Mutating a nanobody against a DUF1364 protein

The target is a DUF1364 domain-containing protein from Burkholderiales.

Target sequence: MTARLIGIPKPQTFRSEKLRRAVATLPCQACGRSGSTQAAHANMGKGMGIKASDALVAALCTKCHSELDQGGKMSKVARREFEAEMVLKTYVALIEAGVIGVLK

Starting nanobody, numbered sequentially rather than by an antibody scheme: QVQLQESGGGLVQAGGSLRLSCVASGRSISDLIMVWFRQAPGKERKFVAAIYLSRTLYAESVKGRFTISRDNAKNTVHLQMNSLKPEDTAVYYCHSRDIDTAQPYWGKGTQVTVSS

Modelled complex:
């Protein structure tokens, strides 16, 4: 496969309802609770005007998601590290559940 | 588009070590989730290790023996494999996911064979 860089910008943010539904079936990657998992966007200051991508989501229950959204509980560095860990765990869980093609 | 090329596989005796490399081109690895998978003969591909930003994740079967790392200057991800066992024998695949587009990319794999 050959990478091609043509300089054409991709301003549209990736969105996938199928992916968000799959994420909702996972246990919360922070606390392990099932039944209320949401696709929480990890959009940790990627720059002004950059909208959150569904490719960068964390499977979090409503409680853990709400706690992440509240300011003042974590330093910026700790928050970014936690979000990265949750994104990583979510991606692996989706692969192991067969939602994202390992077979492609 | 991203291209991934693995290297460093080979034949090693049980208890030995190997270091796999995956060189990416077309995009900085700092913008990618990078994952190692392995596929043993007759089995499905299995997760081995992943890295995103400063965070790493390991399959239980390799935790404590394998270390994933990256070298941003060389746009390369490494898998250091220590205390190798015959059950680690597999083709090891480098996989990436673009965090903006969700586009998956796969390398062609590198064979690791661990003899007793």

Binding was never measured, and every structure and outcome described here is a computational prediction.

The first round scores p.Asp100Leu in the nanobody's CDR3 loop, and the verdict is a predicted gain. Aspartate offers only a backbone hydrogen bond to target Ser53. Leucine keeps that bond, rests against target Thr13 and Gly49, and adds a bond between its own backbone and that of target Phe14. The closer fit of the loop may explain the gain, though backbone bonds do not call for leucine in particular. The mutation is carried forward.

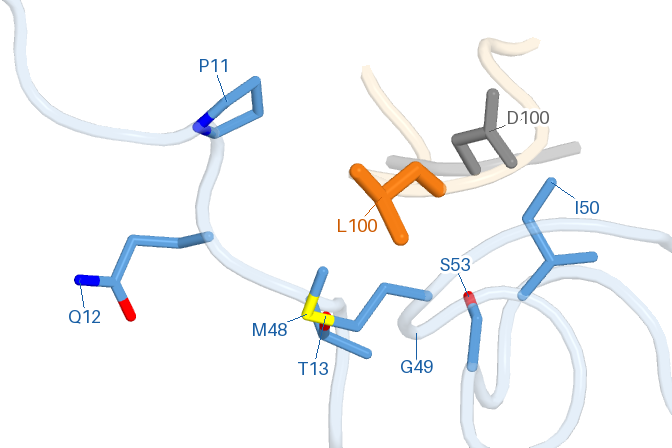
The p.Asp100Leu site, with the old side chain gray, the new one orange, and target residues including Thr13, Gly49 and Ser53 blue. Each close-up shows one of several predicted models, with close polar atoms joined by dashes; only those that persist from model to model count as bonds in the text.

Under p.His95Glu and p.Ala102Ser, both in CDR3, the modelled interface becomes much weaker. Histidine both packs against target Tyr91 and hydrogen-bonds to it, whereas glutamate keeps only the bond. Serine touches target Phe14 as alanine does. Elsewhere, nanobody Ile33, Val35 and Leu100 lose contact with target Leu56, Tyr91 and Thr13, respectively. Trading a ring for a charge in nonpolar surroundings could be costly, but the serine may be responsible too. Neither is kept.

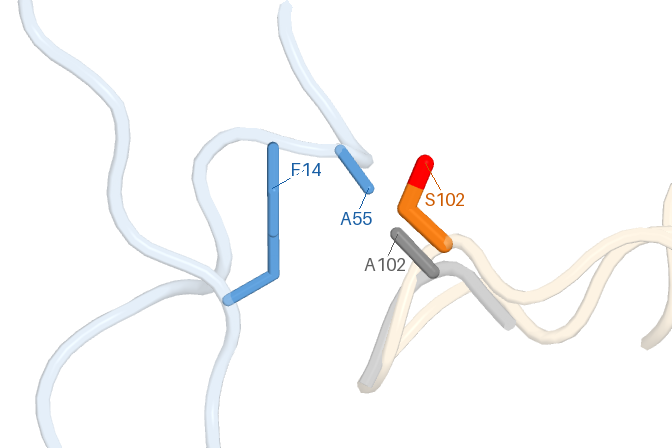
The p.Ala102Ser site with target Phe14 and Ala55.

According to the prediction, a variant with p.Tyr52Phe in CDR2 and p.Arg97Phe and p.Ala102Gly in CDR3 binds better than the best design so far. Without its hydroxyl, ring 52 still meets target Met44, Leu56, Ala84, Val87 and Leu88. Phe97 gives up arginine's hydrogen bond to target Tyr91 but packs against both that residue and target Ala55, while Gly102 only grazes the surface. Nanobody Ser54 and Arg55 gain a hydrogen bond and a salt bridge, respectively, to target Glu81, and Leu100 loses its links to target Thr13 and Phe14. Nonpolar rings plausibly suit this hydrophobic surface, but no single mutation can be credited. All three are retained.

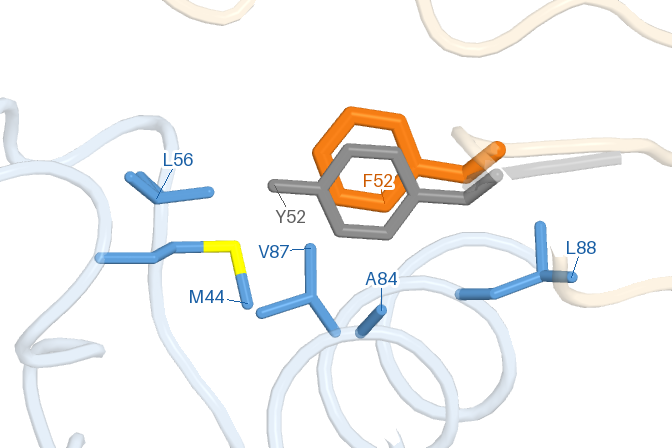
The p.Tyr52Phe site with target Met44, Leu56, Ala84, Val87 and Leu88.

The next round pairs p.Leu57Lys in CDR2 with p.Ile99Leu in CDR3, and the computed verdict is a gain. Lysine lies against target Lys89 and Val92, as leucine does, but leaves target Leu88. Leu99 preserves isoleucine's backbone bond to target Ser53 and its contact with target Leu56, and also reaches target Ala55 and Val87. Nanobody Phe52, meanwhile, loses target Leu56. Branching farther from the backbone may give leucine its reach, but whether that or the lysine supplies the gain is unresolved. Both join the best design so far.

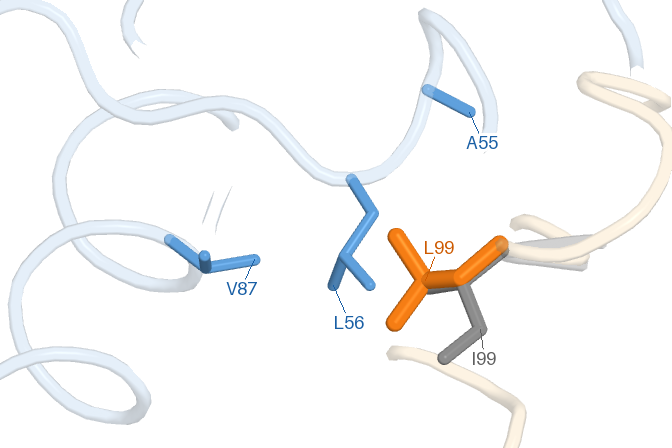
The p.Ile99Leu site with target Ala55, Leu56 and Val87.

With p.Leu100Glu, the predicted interface becomes neither stronger nor weaker. By now Leu100 only brushes target Phe14 and Ser53, and glutamate makes a backbone bond to the latter. There seems to be little packing left to lose, so even a charge is tolerated. Leucine stays.

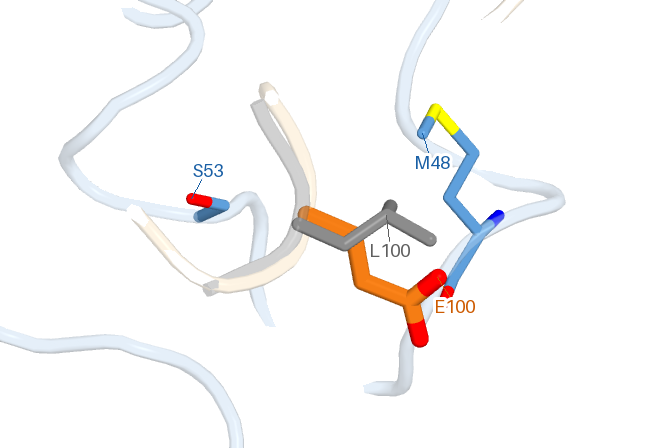
The p.Leu100Glu site with target Met48 and Ser53.

The p.Arg55Ala variant, altered in CDR2, is predicted to bind much like the best design so far. Arginine lies along target Glu81, Ala84 and Glu85, forming a salt bridge with Glu81 and a hydrogen bond to its backbone. Alanine gives up Glu81 and touches target Ala84, Glu85 and Leu88. Nanobody Ser54 also loses its bond, while Leu53 gains target Met44. The salt bridge may be worth little because water competes for both charges. The mutation is not adopted.

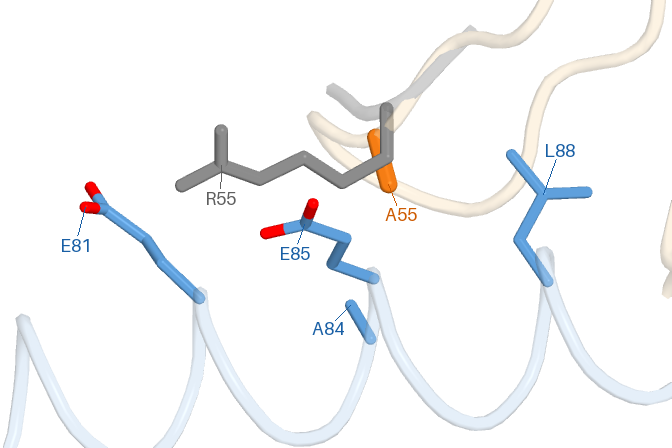
The p.Arg55Ala site with target Glu81, Ala84, Glu85 and Leu88.

For p.Arg55Lys, the modelled verdict is neutral. Lysine reproduces arginine's packing and its salt bridge with target Glu81, missing only the bond to that residue's backbone. That bond appears dispensable, and arginine remains.

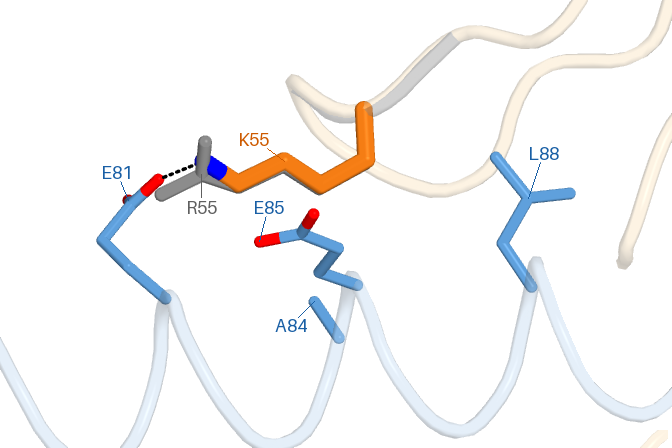
The p.Arg55Lys site with target Glu81, Ala84, Glu85 and Leu88.

Under p.Leu100Glu with p.Pro104Ile, both in CDR3, the computed interface holds about the same strength. Glu100 meets target Ile50 and bonds through the backbone to target Ser53. Proline has no steady contact, and isoleucine merely skims target Tyr91 and Ile100. Nanobody Ile33 gains target Leu88, while Leu99 loses target Ala55 and Val87. These small shifts may offset one another, and the pair is set aside.

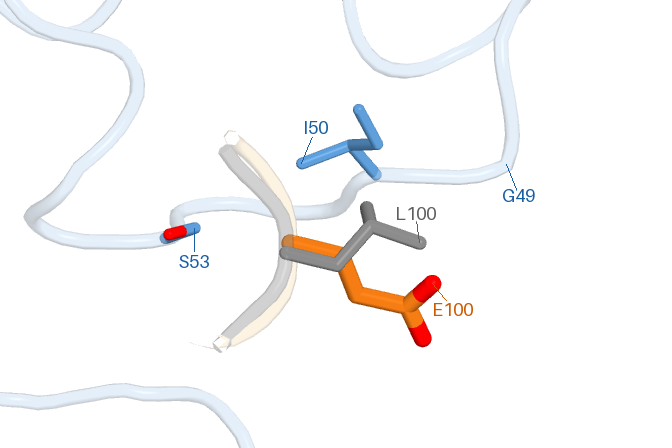
The p.Leu100Glu site with target Gly49, Ile50 and Ser53.

According to the prediction, combining p.Arg55Ala with p.Leu99Thr gives binding similar to that of the best design so far. Alanine again exchanges target Glu81 for Leu88. The shorter threonine keeps the backbone bond to target Ser53 and the contact with Leu56, but not those with target Ala55 and Val87. Nanobody Ala50, Phe52 and Leu53 pick up target Leu88, Leu56 and Met44, respectively, perhaps in compensation. Neither mutation is retained.

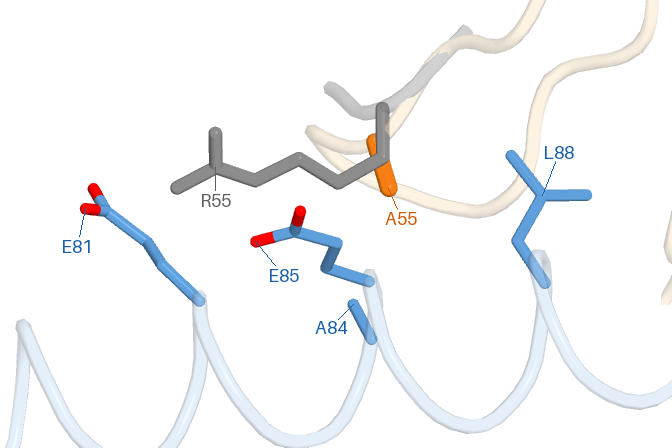
The p.Arg55Ala site with target Glu81, Ala84, Glu85 and Leu88.

A round with p.Arg55Ile and p.Gly102Ser returns a verdict of a large predicted loss. Isoleucine touches target Ala84, Glu85 and Leu88, and the bonds to target Glu81 disappear. Serine replaces glycine's glancing contacts with a hydrogen bond to target Ser53, while nanobody Leu99 loses target Ala55 and Val87. Similar losses are tolerated in other rounds, so the contacts do not explain the drop. Suspicion falls on Ser102, which also appears in the earlier large loss and might distort the loop, but it is not tested alone. Both mutations are dropped.

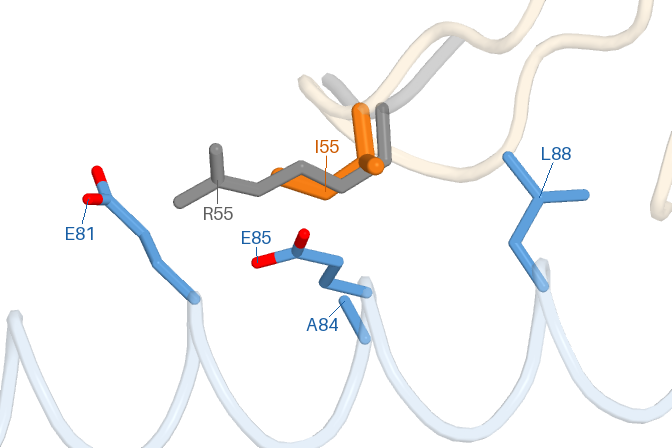
The p.Arg55Ile site with target Glu81, Ala84, Glu85 and Leu88.

Under p.Thr56Arg in CDR2, the modelled interface neither tightens nor loosens. Both side chains make only slight contact with target Leu88, and the new charge finds no partner on the target. Threonine is kept.

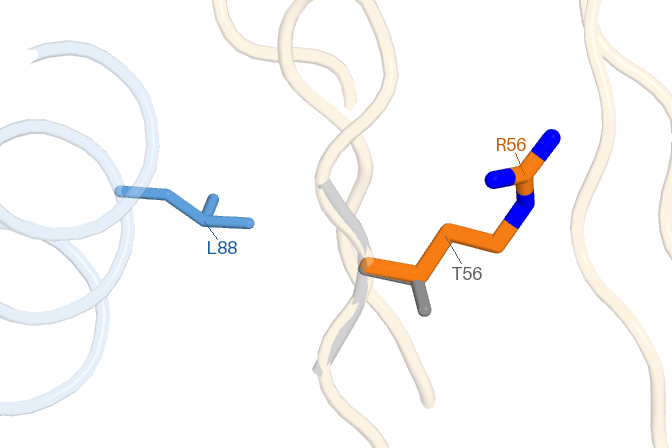
The p.Thr56Arg site with target Leu88.

A variant carrying p.Ser30Asp in CDR1 and p.Leu99Thr is expected to bind no differently from the best design so far. Position 30 has no lasting contact as either residue. Thr99 again holds target Ser53 and Leu56 without reaching Ala55 or Val87, and nanobody Phe52 regains target Leu56, possibly making up the difference. The pair is not carried forward.

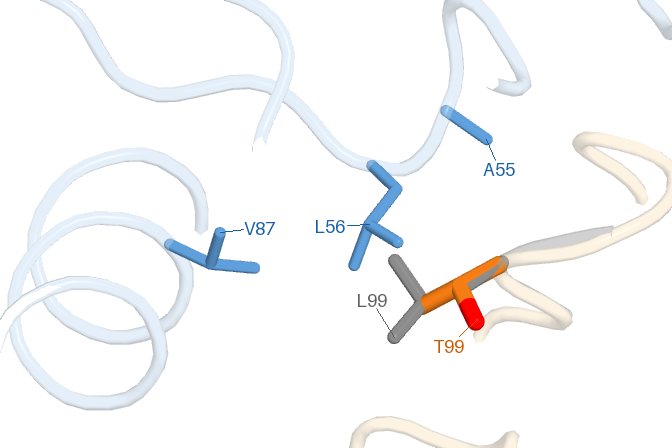
The p.Leu99Thr site with target Ala55, Leu56 and Val87.

Scoring p.Ile29Leu in CDR1 together with p.Leu100Glu gives a neutral prediction. Neither residue at 29 engages the target steadily, and Glu100 again makes the backbone bond to target Ser53. Nanobody Phe97 adds a contact with target Leu103, to no evident benefit. The best design so far stands.

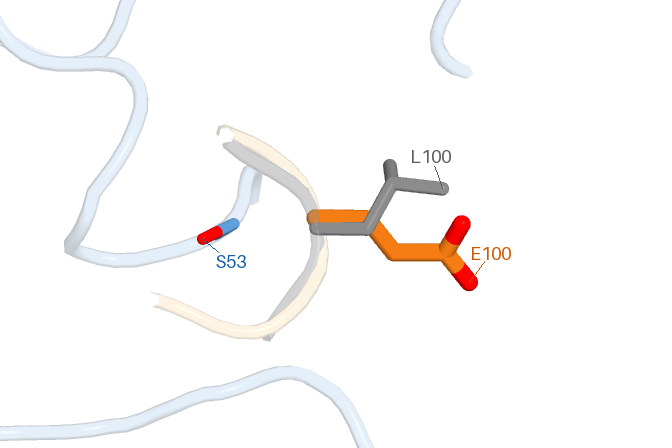
The p.Leu100Glu site with target Ser53.

With p.Arg55Val and p.Pro104Glu, the predicted interface is about as strong as before. Valine trades the salt bridge for the same contacts that isoleucine makes, which adds to the suspicion of Ser102. Unlike proline, Glu104 packs against target Ile100 and bonds to the backbone of target Gly101. Nanobody Phe97 also reaches target Ile100, while Leu99 loses target Ala55 and Val87. Gains and losses may cancel, and neither mutation is kept.

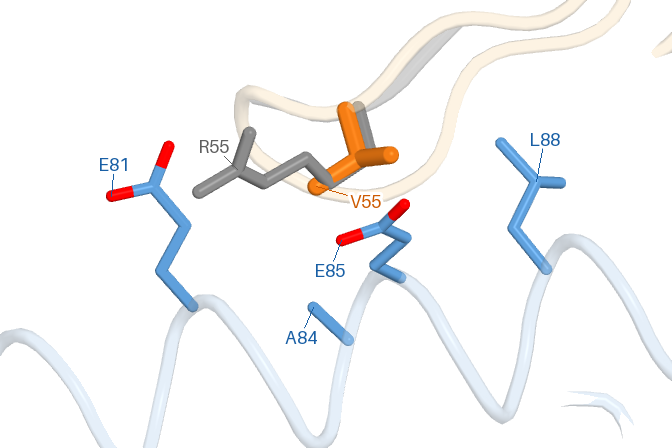
The p.Arg55Val site with target Glu81, Ala84, Glu85 and Leu88.

According to the prediction, the p.Arg55Gln variant binds about as well as the best design so far. Glutamine stays against target Ala84 and Glu85 but lets go of Glu81, and nanobody Leu99 slips from target Val87. A positive charge at 55 again seems optional. Arginine stays in place.

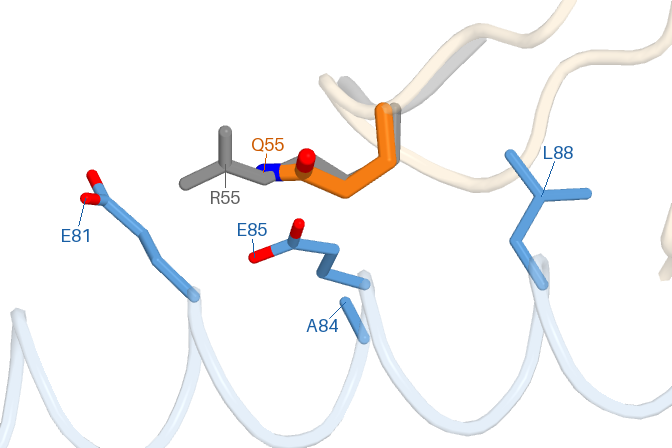
The p.Arg55Gln site with target Glu81, Ala84, Glu85 and Leu88.

The computed verdict on p.Arg55Glu with p.Leu100Gly is neutral. Glu55 loses the salt bridge and rests against target Ala84 and Glu85, close to the latter's like charge. Gly100 makes only faint contacts, as leucine does. Nanobody Ser54 loses its bond to target Glu81 and Leu99 leaves target Ala55, while Lys57 gains target Leu88. Tolerance of both a reversed charge and a missing side chain suggests that neither position bears much load at this stage. The pair is not adopted.

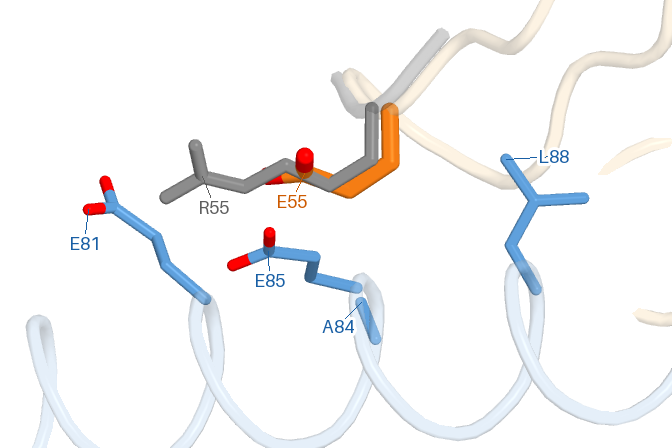
The p.Arg55Glu site with target Glu81, Ala84, Glu85 and Leu88.

Under p.Asp31Phe in CDR1, with p.Leu99Thr and p.Pro104Ile, the modelled interface is neither strengthened nor weakened. Like aspartate, Phe31 finds no stable contact, and Ile104 only grazes target Tyr91 and Ile100. Thr99 repeats its reduced set of contacts, with nanobody Phe52 returning to target Leu56. Hydrophobic bulk apparently adds little where it has nothing to rest on. None of the three is retained.

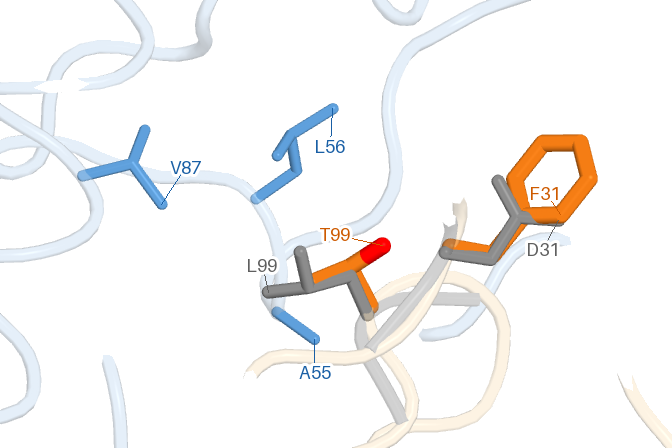
The p.Leu99Thr site, in the variant that also carries p.Asp31Phe, with target Ala55, Leu56 and Val87.

The p.Ile33Val variant, altered in CDR1, is predicted to match the best design so far. Valine is one carbon smaller but still packs against target Tyr91, although nanobody Leu99 loses target Ala55. The shorter side chain seems sufficient without offering an advantage, so isoleucine stays.

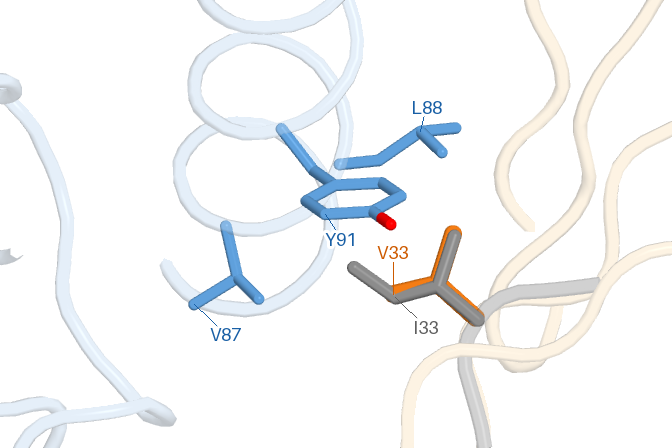
The p.Ile33Val site with target Val87, Leu88 and Tyr91.

The best design overall comes from the fourth round and carries p.Tyr52Phe, p.Leu57Lys, p.Arg97Phe, p.Ile99Leu, p.Asp100Leu and p.Ala102Gly. It is predicted to bind far better than the starting nanobody, with a confidently modelled interface.

Final sequence: QVQLQESGGGLVQAGGSLRLSCVASGRSISDLIMVWFRQAPGKERKFVAAIFLSRTKYAESVKGRFTISRDNAKNTVHLQMNSLKPEDTAVYYCHSFDLLTGQPYWGKGTQVTVSS

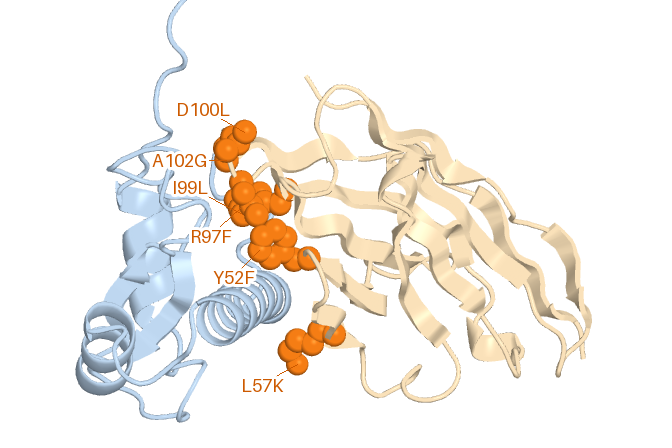
The final complex, with the target pale blue, the nanobody pale orange, and side chains that differ from the start shown as orange spheres.

For this target, the predictions favor nonpolar and aromatic side chains over the helical surface formed by Ala84, Val87, Leu88, Tyr91, Val92 and Ile95. Nanobody Ile33, Val35, His95 and Phe97 surround target Tyr91, with histidine supplying both a ring and a hydrogen bond, and valine serving equally at 33. Framework Phe37 and Phe47 cover target Ile95, and Phe52 spans target Met44, Ala84, Val87 and Leu88. Nanobody position 99 holds the target's loop through a backbone bond to Ser53 and packing on Leu56, with leucine preferred and threonine tolerated in combinations. Lys57 lies against target Lys89 and Val92, though its separate worth is unknown.

The predictions leave wide freedom at nanobody position 55, despite its salt bridge, and at 100 once the other mutations are present. They show no benefit from the changes tried at 29 to 31, 56 or 104. They favor keeping glycine at 102 and histidine at 95, and avoiding Ser102 paired with either Glu95 or Ile55, with the serine a shared but unproven cause of those predicted losses.